Designing a minibinder against an Imm52 family immunity protein

An arginine projects from a strand of the target, an Imm52 family immunity protein from Sphingobacteriaceae, amid loops bearing basic and hydrophobic side chains. The 70-residue binder meets this site with two helices and their connecting loop.

Target sequence: MTEKFESISVFWKLEKKEVEGLSKSVCDFLLLLKSHNGALFGKWYKKGRSVKEALKHEIPLEESFFHKEIVRKWNRLFDDLGARISYWTGYVEEDKSGDISFNVGAYGDKSYNRNSCVINLPTDYDFYRNEQNRNSLIKLMIDHWKPDELLINGKTIENLNTY

Starting binder: MFSIEEMEKILKILKKIIEAINELLFEIRQEGNSSGNSPIEMILEEILEILQDKYEKVEEELEKVQKKEQ

Folding the sequences together gives this model.
């Protein structure tokens, strides 16, 4: 169990924010991930119905791109749920690819409705067998998103200050 | 053609389904799974778009009928 590092999720409080600020925050985070682990997080792709089609849509790490994405994906009926956007790292072999999901701009009062950033990692990725690399990623998530809840492999971590 | 009462019931039902799909999409993101390009989120988002389109069409029709009865 201590050697498994499959997912990291952070959640933060609901607050109404401008799309411009949200797009900058998403863009900056993906650039931080690229700096942290360029081999894994160097390129991102839109998800699609097939791997072949999805691989045609590499995303640029630019604020203007994420602005368009957040506007396009903003919830049509429930404005207070914000926008859901997600991307993947484009490795055809399922166990070698990662993905990332954002829920941003949520400000309502529904019990399931939280702002979030979720990273799913490749299965048993060698880089994260090193504890310092795991802790660096966790700290990057905490420092950027300032969450009130952190899950590792779906399990709540009670003391965020230890990272 | 649906009556006002029928259109109101349809909107109520559609809204509940749309809300449930939004909740499901949130839960799917929290479940730890192998990562990569998974079509399940895309399929659910497409269903959501269809239902939202239908909701908006019924909402527009209801508004037209209600204005006629003023």
């Amino acid at each position: 169990m201590t050697e498994k590092f499959e997912s990291i999720s952070v959640f933060w409080k609901l607050e109404k924010k401008e799309v411009e600020g949200l797009s900058k925050s998403v863009c900056d985070f993906l650039l931080l991930l690229k700096s942290h682990n360029g081999a894994l997080f160097g390129k991102w792709y839109k998800k699609g119905r097939s791997v072949k089609e999805a691989l045609k849509h590499e995303i640029p790490l630019e604020e203007s791109f994420f602005h368009k994405e957040i506007v396009r994906k903003w919830n049509r009926l429930f404005d207070d749920l914000g926008a859901r956007i997600s991307y993947w790292t484009g490795y055809v072999e399922e166990d070698k690819s990662g993905d990332i999901s954002f829920n941003v701009g949520a400000y309502g009062d529904k019990s399931y409705n939280r702002n979030s950033c979720v990273i799913n990692l490749p299965t048993d990725y060698d880089f994260y067998r090193n504890e310092q690399n795991r802790n660096s990623l966790i700290k990057l998530m905490i420092d950027h998103w300032k969450p009130d809840e952190l899950l590792i492999n779906g399990k709540t971590i009670e003391n965020l200050n230890t990272y | 053609m649906f009556s006002i009462e029928e259109m109101e019931k349809i909107l109520k039902i559609l809204k509940k389904i749309i809300e449930a799909i939004n909740e499901l999409l949130f839960e799917i993101r929290q479940e730890g799974n192998s990562s990569g390009n998974s079509p399940i989120e895309m399929i659910l988002e497409e269903i959501l778009e269809i239902l939202q389109d239908k909701y908006e069409k019924v909402e527009e029709e209801l508004e037209k009928v209600q204005k006629k009865e003023q």

All structures and outcomes here are model predictions, untested by experiment. Changed residues always belong to the binder, and their contact partners to the target.

1. Gln30Met, Glu41Lys, Glu46Met and Glu49Leu replace a glutamine against target Phe11 and glutamates paired with Lys47, Arg49 and Arg76. Modelled with the target, the variant seems a far weaker binder than the start. It has no reliable pose, plausibly because it surrenders so much complementary charge.

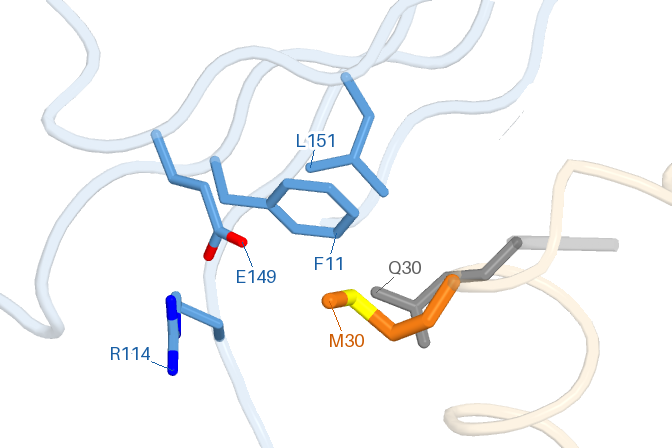
Gln30Met near target Phe11 and Arg114, with the old side chain gray, the new one orange and target residues blue. The close-ups each come from a single predicted structure, whose polar contacts are dashed; the discussion ignores those that don't recur across predictions.

2. Gly36Ile and Glu49Trp alter a loop glycine grazing target Trp88 and its neighbours, and a glutamate paired with Arg76. Under these changes, predicted binding is worse. The placement is uncertain, so contacts cannot explain why.

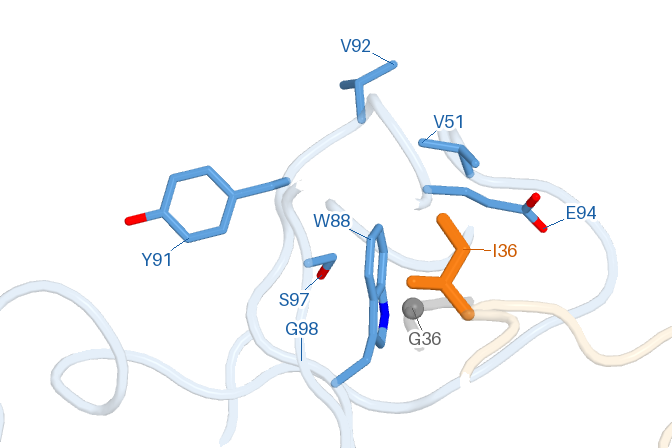
Gly36Ile near target Val51, Trp88 and Ser97.

3. Glu23Ile and Phe26Asn replace residues against target Tyr112, Ser34Ala a serine without a steady partner, and Glu45Lys a partner of Arg84. Introduced into the running best, they produce a large predicted loss in binding. No dependable pose emerges; lost aromatic packing or repulsion from Arg84 could contribute.

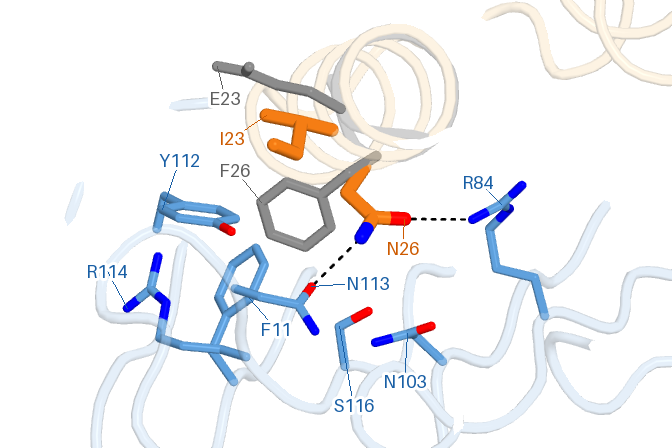
Phe26Asn and Glu23Ile near target Arg84 and Tyr112.

4. Glu19Met, Glu23Tyr and Glu56Trp replace glutamates contacting target Phe78, Tyr112 and Arg76, respectively. The resulting binder is predicted to be about as tight as the running best. Met19 reaches Phe78 and Tyr112, Tyr23 stays against Tyr112, and Trp56 meets Leu77. Added packing may offset the lost Arg76 salt bridge.

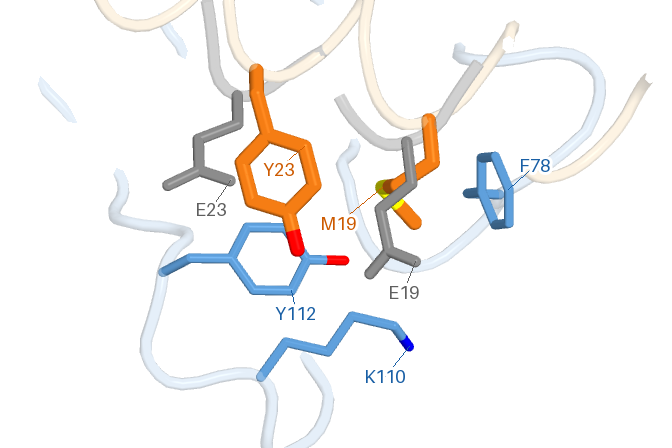
Glu19Met and Glu23Tyr near target Phe78, Lys110 and Tyr112.

5. Met42Phe and Gln52Glu alter second-helix residues, one against target Gly48 and Arg49, the other against Arg76 and Leu77. Computed association is favored, and this becomes the running best. Both keep their packing, and Glu52 takes over an Arg76 salt bridge from binder Glu49. Either that pairing or the broad, rigid ring could be responsible.

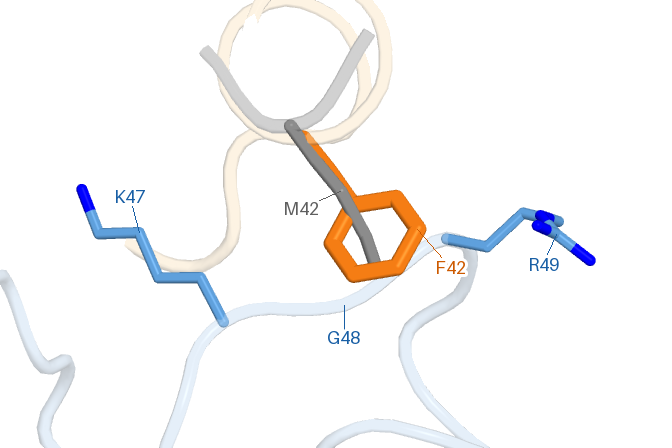
Met42Phe beside target Lys47, Gly48 and Arg49.

6. Glu23Asp shortens a side chain against target Tyr112, while Glu52Trp replaces the new partner of Arg76. The pair is predicted to underperform the running best by a wide margin. No pose is trustworthy, though a bulky indole may poorly replace an acid beside arginine.

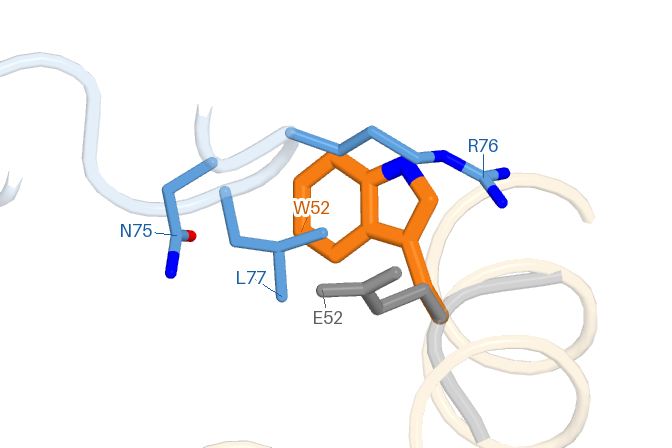
Glu52Trp, laid onto the earlier design's pose, near target Asn75, Arg76 and Leu77.

7. Glu23Ile and Glu49Asp change residues resting on target Tyr112 and skimming Arg76, respectively. In the model, the variant seems no different as a binder. Both contacts persist, and binder Glu19 gains a hydrogen bond to Tyr112. Position 23 apparently needs no charge.

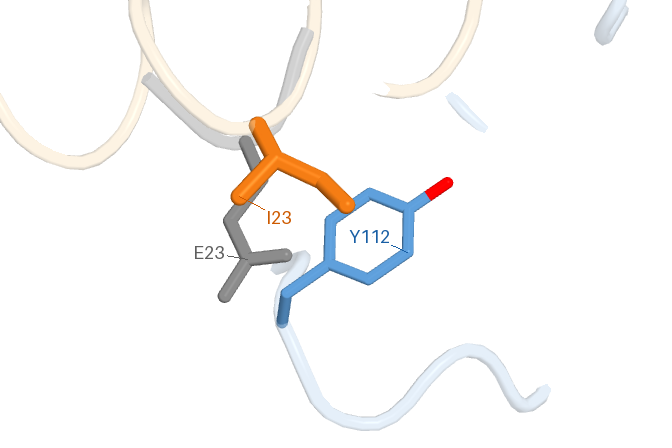
Glu23Ile beside target Tyr112.

8. Glu19Asp and Glu49Asp shorten the acids against target Phe78 and near Arg76. With these changes, computed binding is worse. Yet Asp19 pairs with Lys110 and hydrogen-bonds to Tyr112, and Asp49 pairs with Arg76. Binder Gly36 loses a backbone hydrogen bond to Asp99, but the contacts offer no clear explanation.

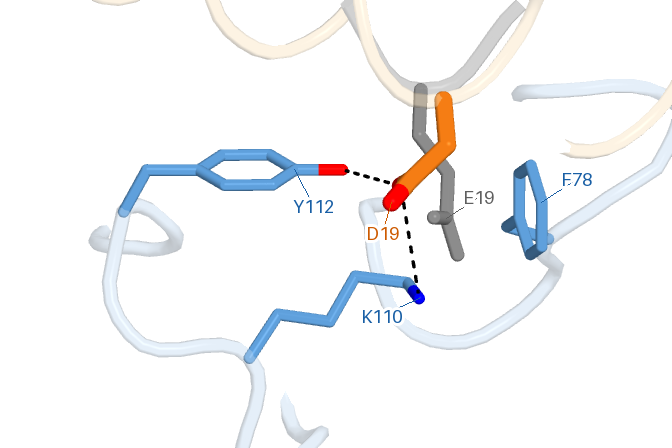
Glu19Asp near target Phe78, Lys110 and Tyr112.

9. Arg29Gln replaces an arginine touching target Arg84, Ser86 and Ser101; Asn37Tyr replaces a loop residue contacting Gly48 and Trp88. Together they produce no net change in predicted binding. Gln29 removes a like-charge pairing and Tyr37 adds Ser50 and Val51 contacts, perhaps offset by binder Ser35 losing its partners.

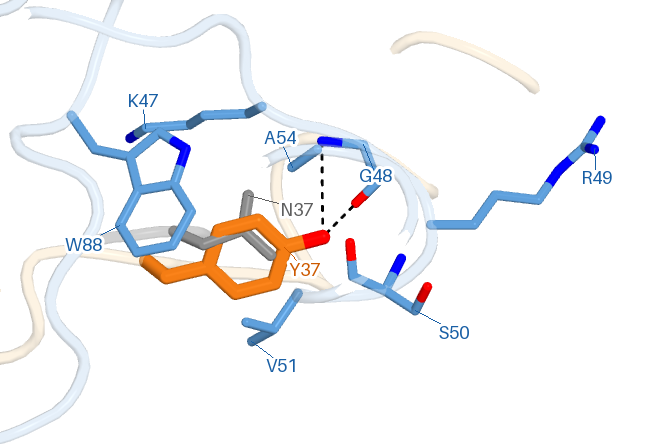
Asn37Tyr near target Gly48, Ser50, Val51 and Trp88.

10. Lys15Trp, Gln30Met and Ser35Tyr replace residues contacting target Phe78, Phe11 and the Ser97 backbone, respectively. The result is a looser binder in the model. Trp15 adds Leu77 and Met30 keeps Phe11, but Tyr35 loses the serine's hydrogen bond, suggesting that a large ring fits poorly there.

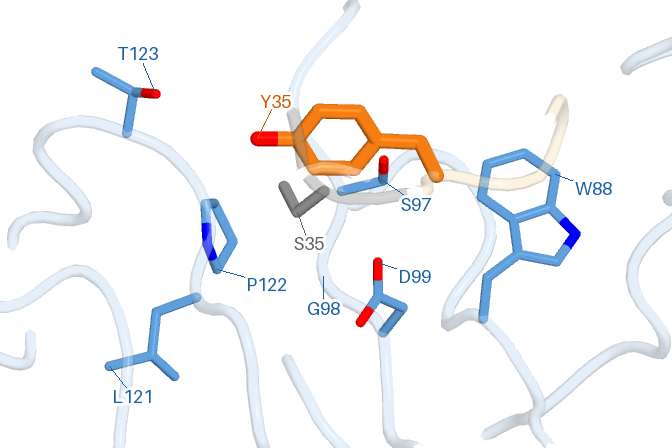
Ser35Tyr near target Ser97, Leu121 and Thr123.

11. Gln30Leu and Glu41Lys change the partners of target Phe11 and Lys47. Predicted association is strongly disfavored relative to the running best. Leu30 keeps its packing, while Lys41 hydrogen-bonds to Ser101 but puts positive charge beside Lys47. Repulsion is a likely cause, consistent with variant 1.

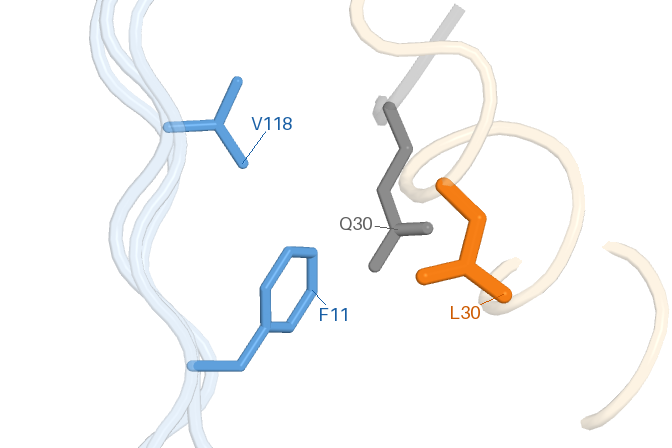
Gln30Leu near target Phe11 and Val118.

12. Glu23Arg reverses a charge against target Tyr112, and Asn37Asp alters the amide contacting Gly48 and Trp88. This pair is expected to underperform the running best. Arg23 retains its packing, while Asp37 rests on Ser50 instead. Aspartate cannot donate a hydrogen bond to the Gly48 backbone, which may unsettle the loop; the tolerated tyrosine can.

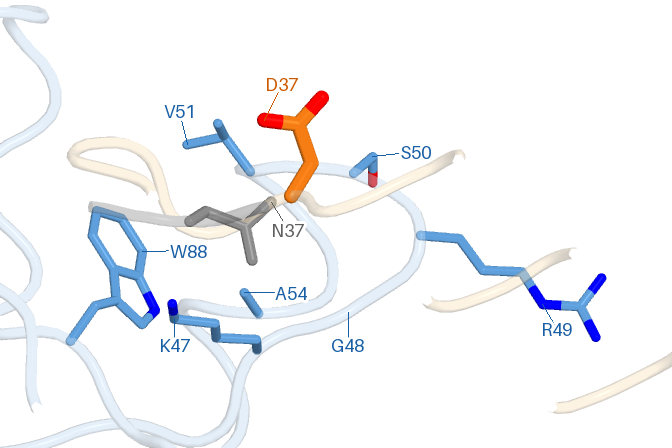
Asn37Asp near target Gly48, Ser50 and Trp88.

13. Leu25Asp and Arg29Glu change residues against target Arg84, Leu48Pro one that only brushes it, and Phe42Met the ring over Gly48 and Arg49. The modelled variant appears a much weaker binder. Both new acids pair with Arg84, but binder Asn22 and Glu45 lose their bonds to it. Proline may also distort the second helix.

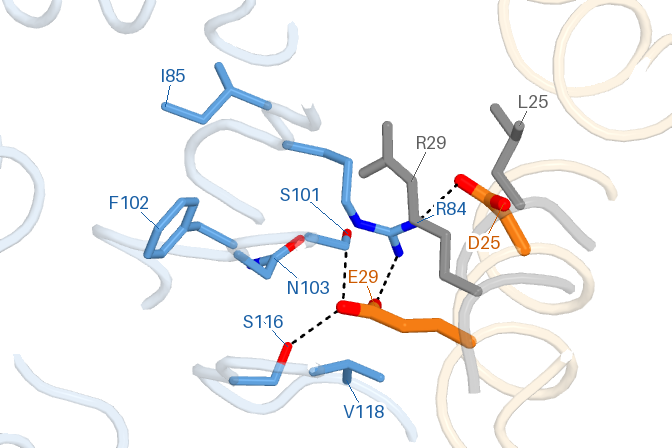
Arg29Glu and Leu25Asp near target Arg84, Ser101 and Ser116.

14. Glu19Asp, Phe26Ile and Arg29Gln change first-helix residues against target Phe78, Tyr112 and Arg84, respectively, while Ile43Asp changes one without a steady partner. Predicted binding is better, making this the running best. Asp19 engages Lys110 and Tyr112, Ile26 touches Arg84 and Tyr112, Gln29 hydrogen-bonds to Arg84, and Asp43 pairs with Arg49. Better charge matching probably helps, though no change is isolated.

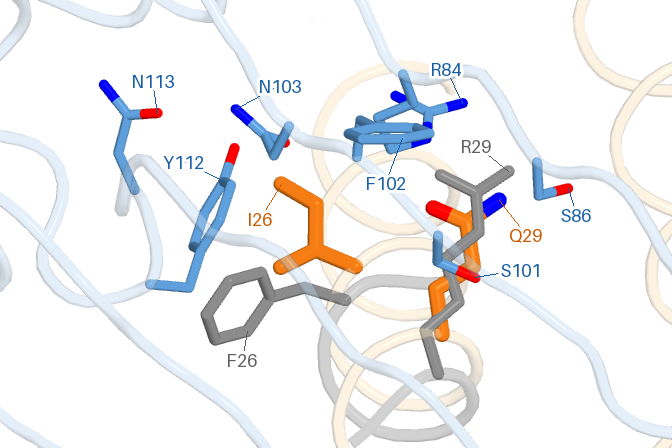
Arg29Gln and Phe26Ile near target Arg84, Ser101 and Tyr112.

15. Lys15Leu and Ile18Ala alter residues against target Phe78 and Leu77, and Ser34Arg a loop serine grazing Asp99 and Asn120. Introduced into the running best, they produce a predicted gain in binding and are kept. Leu15 covers Leu77 and Phe78, and Ala18 touches Phe78. Arg34 lies along Ser97, Gly98 and Asn120, hydrogen-bonding to Thr123 and the Leu121 backbone. Hydrophobic fit and loop anchoring may both contribute.

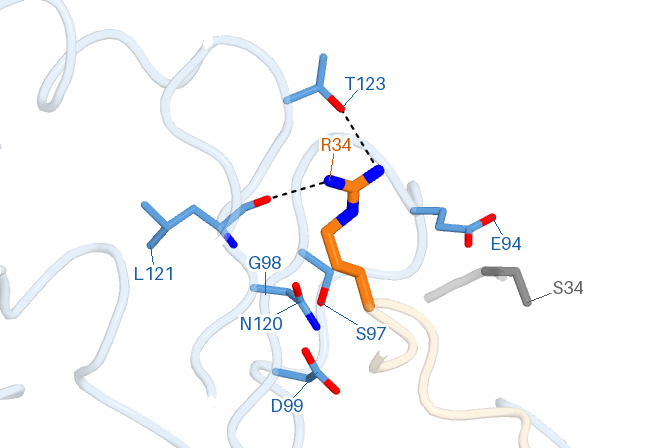
Ser34Arg near target Ser97, Leu121 and Thr123, with the old binder laid onto the new pose.

16. Asp19Val replaces the acid bonded to target Lys110 and Tyr112, and Gln30Asn shortens the residue against Phe11. The resulting binder is predicted to be looser. Val19 keeps only its packing, and Asn30 moves to Val118. Losing either the polar bonds or the Phe11 contact could explain this.

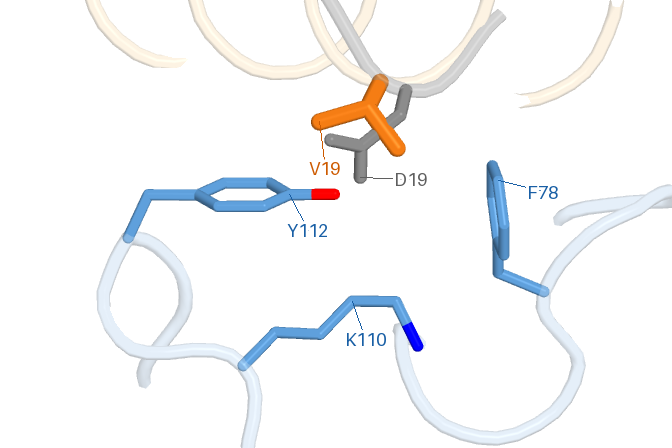
Asp19Val near target Phe78, Lys110 and Tyr112.

17. Asn33Pro changes a loop residue whose backbone hydrogen-bonds to target Lys47 and Asp99; Glu49Gln neutralizes an acid skimming Arg76. Computed association is disfavored relative to the running best. Gln49 remains marginal, while Pro33 loses those bonds, plausibly because proline restricts the backbone and lacks an amide hydrogen.

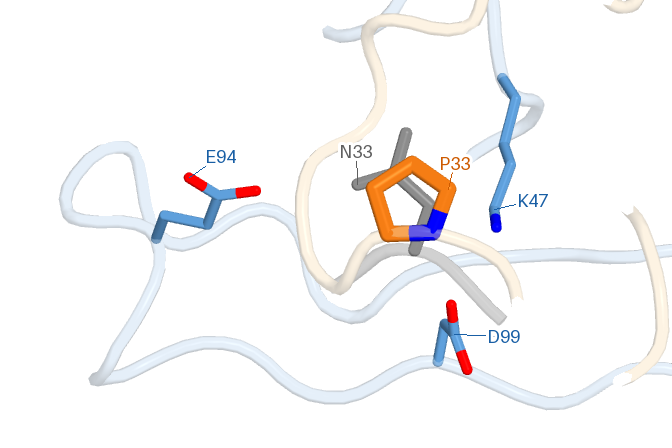
Asn33Pro near target Lys47, Glu94 and Asp99.

18. Leu25Ile, Ile26Met, Glu31Asp and Arg34Phe change partners of target Arg84, Tyr112, Asn120 and Thr123, respectively. The set roughly matches the running best in predicted binding. Ile25 keeps Arg84 and Met26 adds Leu81, while Asp31 and Phe34 largely disengage. Either new packing compensates, or the lost hydrogen bonds matter less than they appear to.

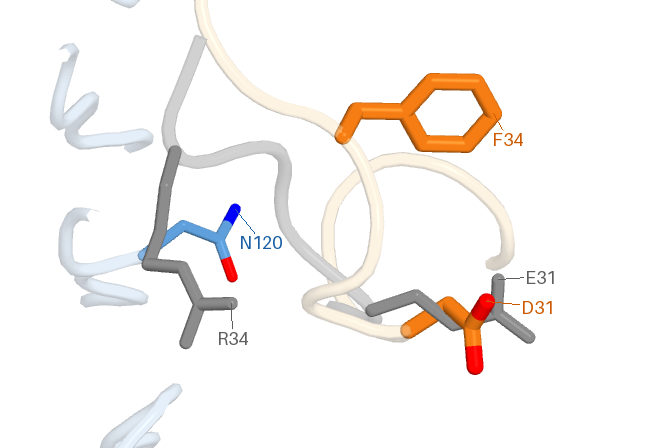
Arg34Phe and Glu31Asp near target Asn120, with the old binder laid onto the new pose.

19. Met7Ser, Glu69Ile and Gln70Asn alter residues near the binder's ends, none with a lasting target contact. As modelled, the variant seems no different as a binder. The pose shifts and trades some contacts, but the new residues remain outside the interface, which probably explains the tolerance.

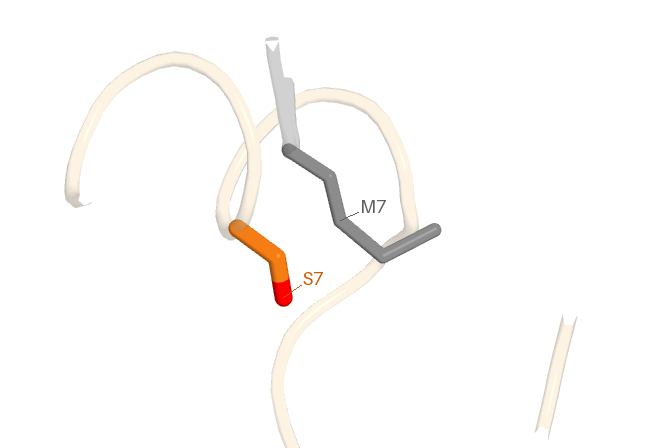
Met7Ser, with no target residue close enough to draw.

The best design is variant 15, which also carries the changes from variants 5 and 14. It has a confidently modelled interface and is predicted to bind far better than the start.

Final binder: MFSIEEMEKILKILLKIADAINELLIEIQQEGNRSGNSPIEFDLEEILEILEDKYEKVEEELEKVQKKEQ

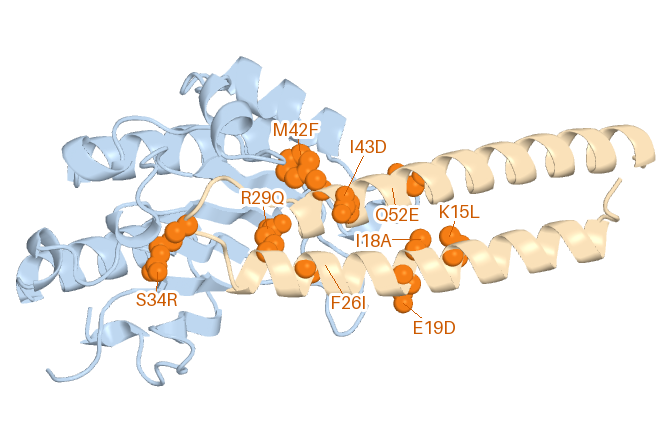
The final complex, with the target pale blue, the binder pale orange and side chains differing from the start as orange spheres.

Since changes always come in groups, individual preferences are inferences. On the first helix, the predictions favor nonpolar side chains at 15, 18 and 26 against target Leu77, Phe78 and Tyr112, and at 25 against Arg84. They favor these alongside an acid at 19 facing Lys110 and neutral amides at 22 and 29 by Asn75 and Arg84. On the second helix, they favor an aromatic at 42 over target Gly48, with acids at 43 and 46 for Arg49, at 45 for Lys73 and Arg84, and at 52 and 53 for Arg76.

In the binder's loop, the predictions favor keeping hydrogen-bonding groups available, with a small residue at 35 and a donor at 37; arginine fits at 34 but appears dispensable. They argue against lysine at 41 or 45, proline at 33 or 48, bulky replacements at 35, 36 or 52, and stripping several acids from the helix that faces this basic surface.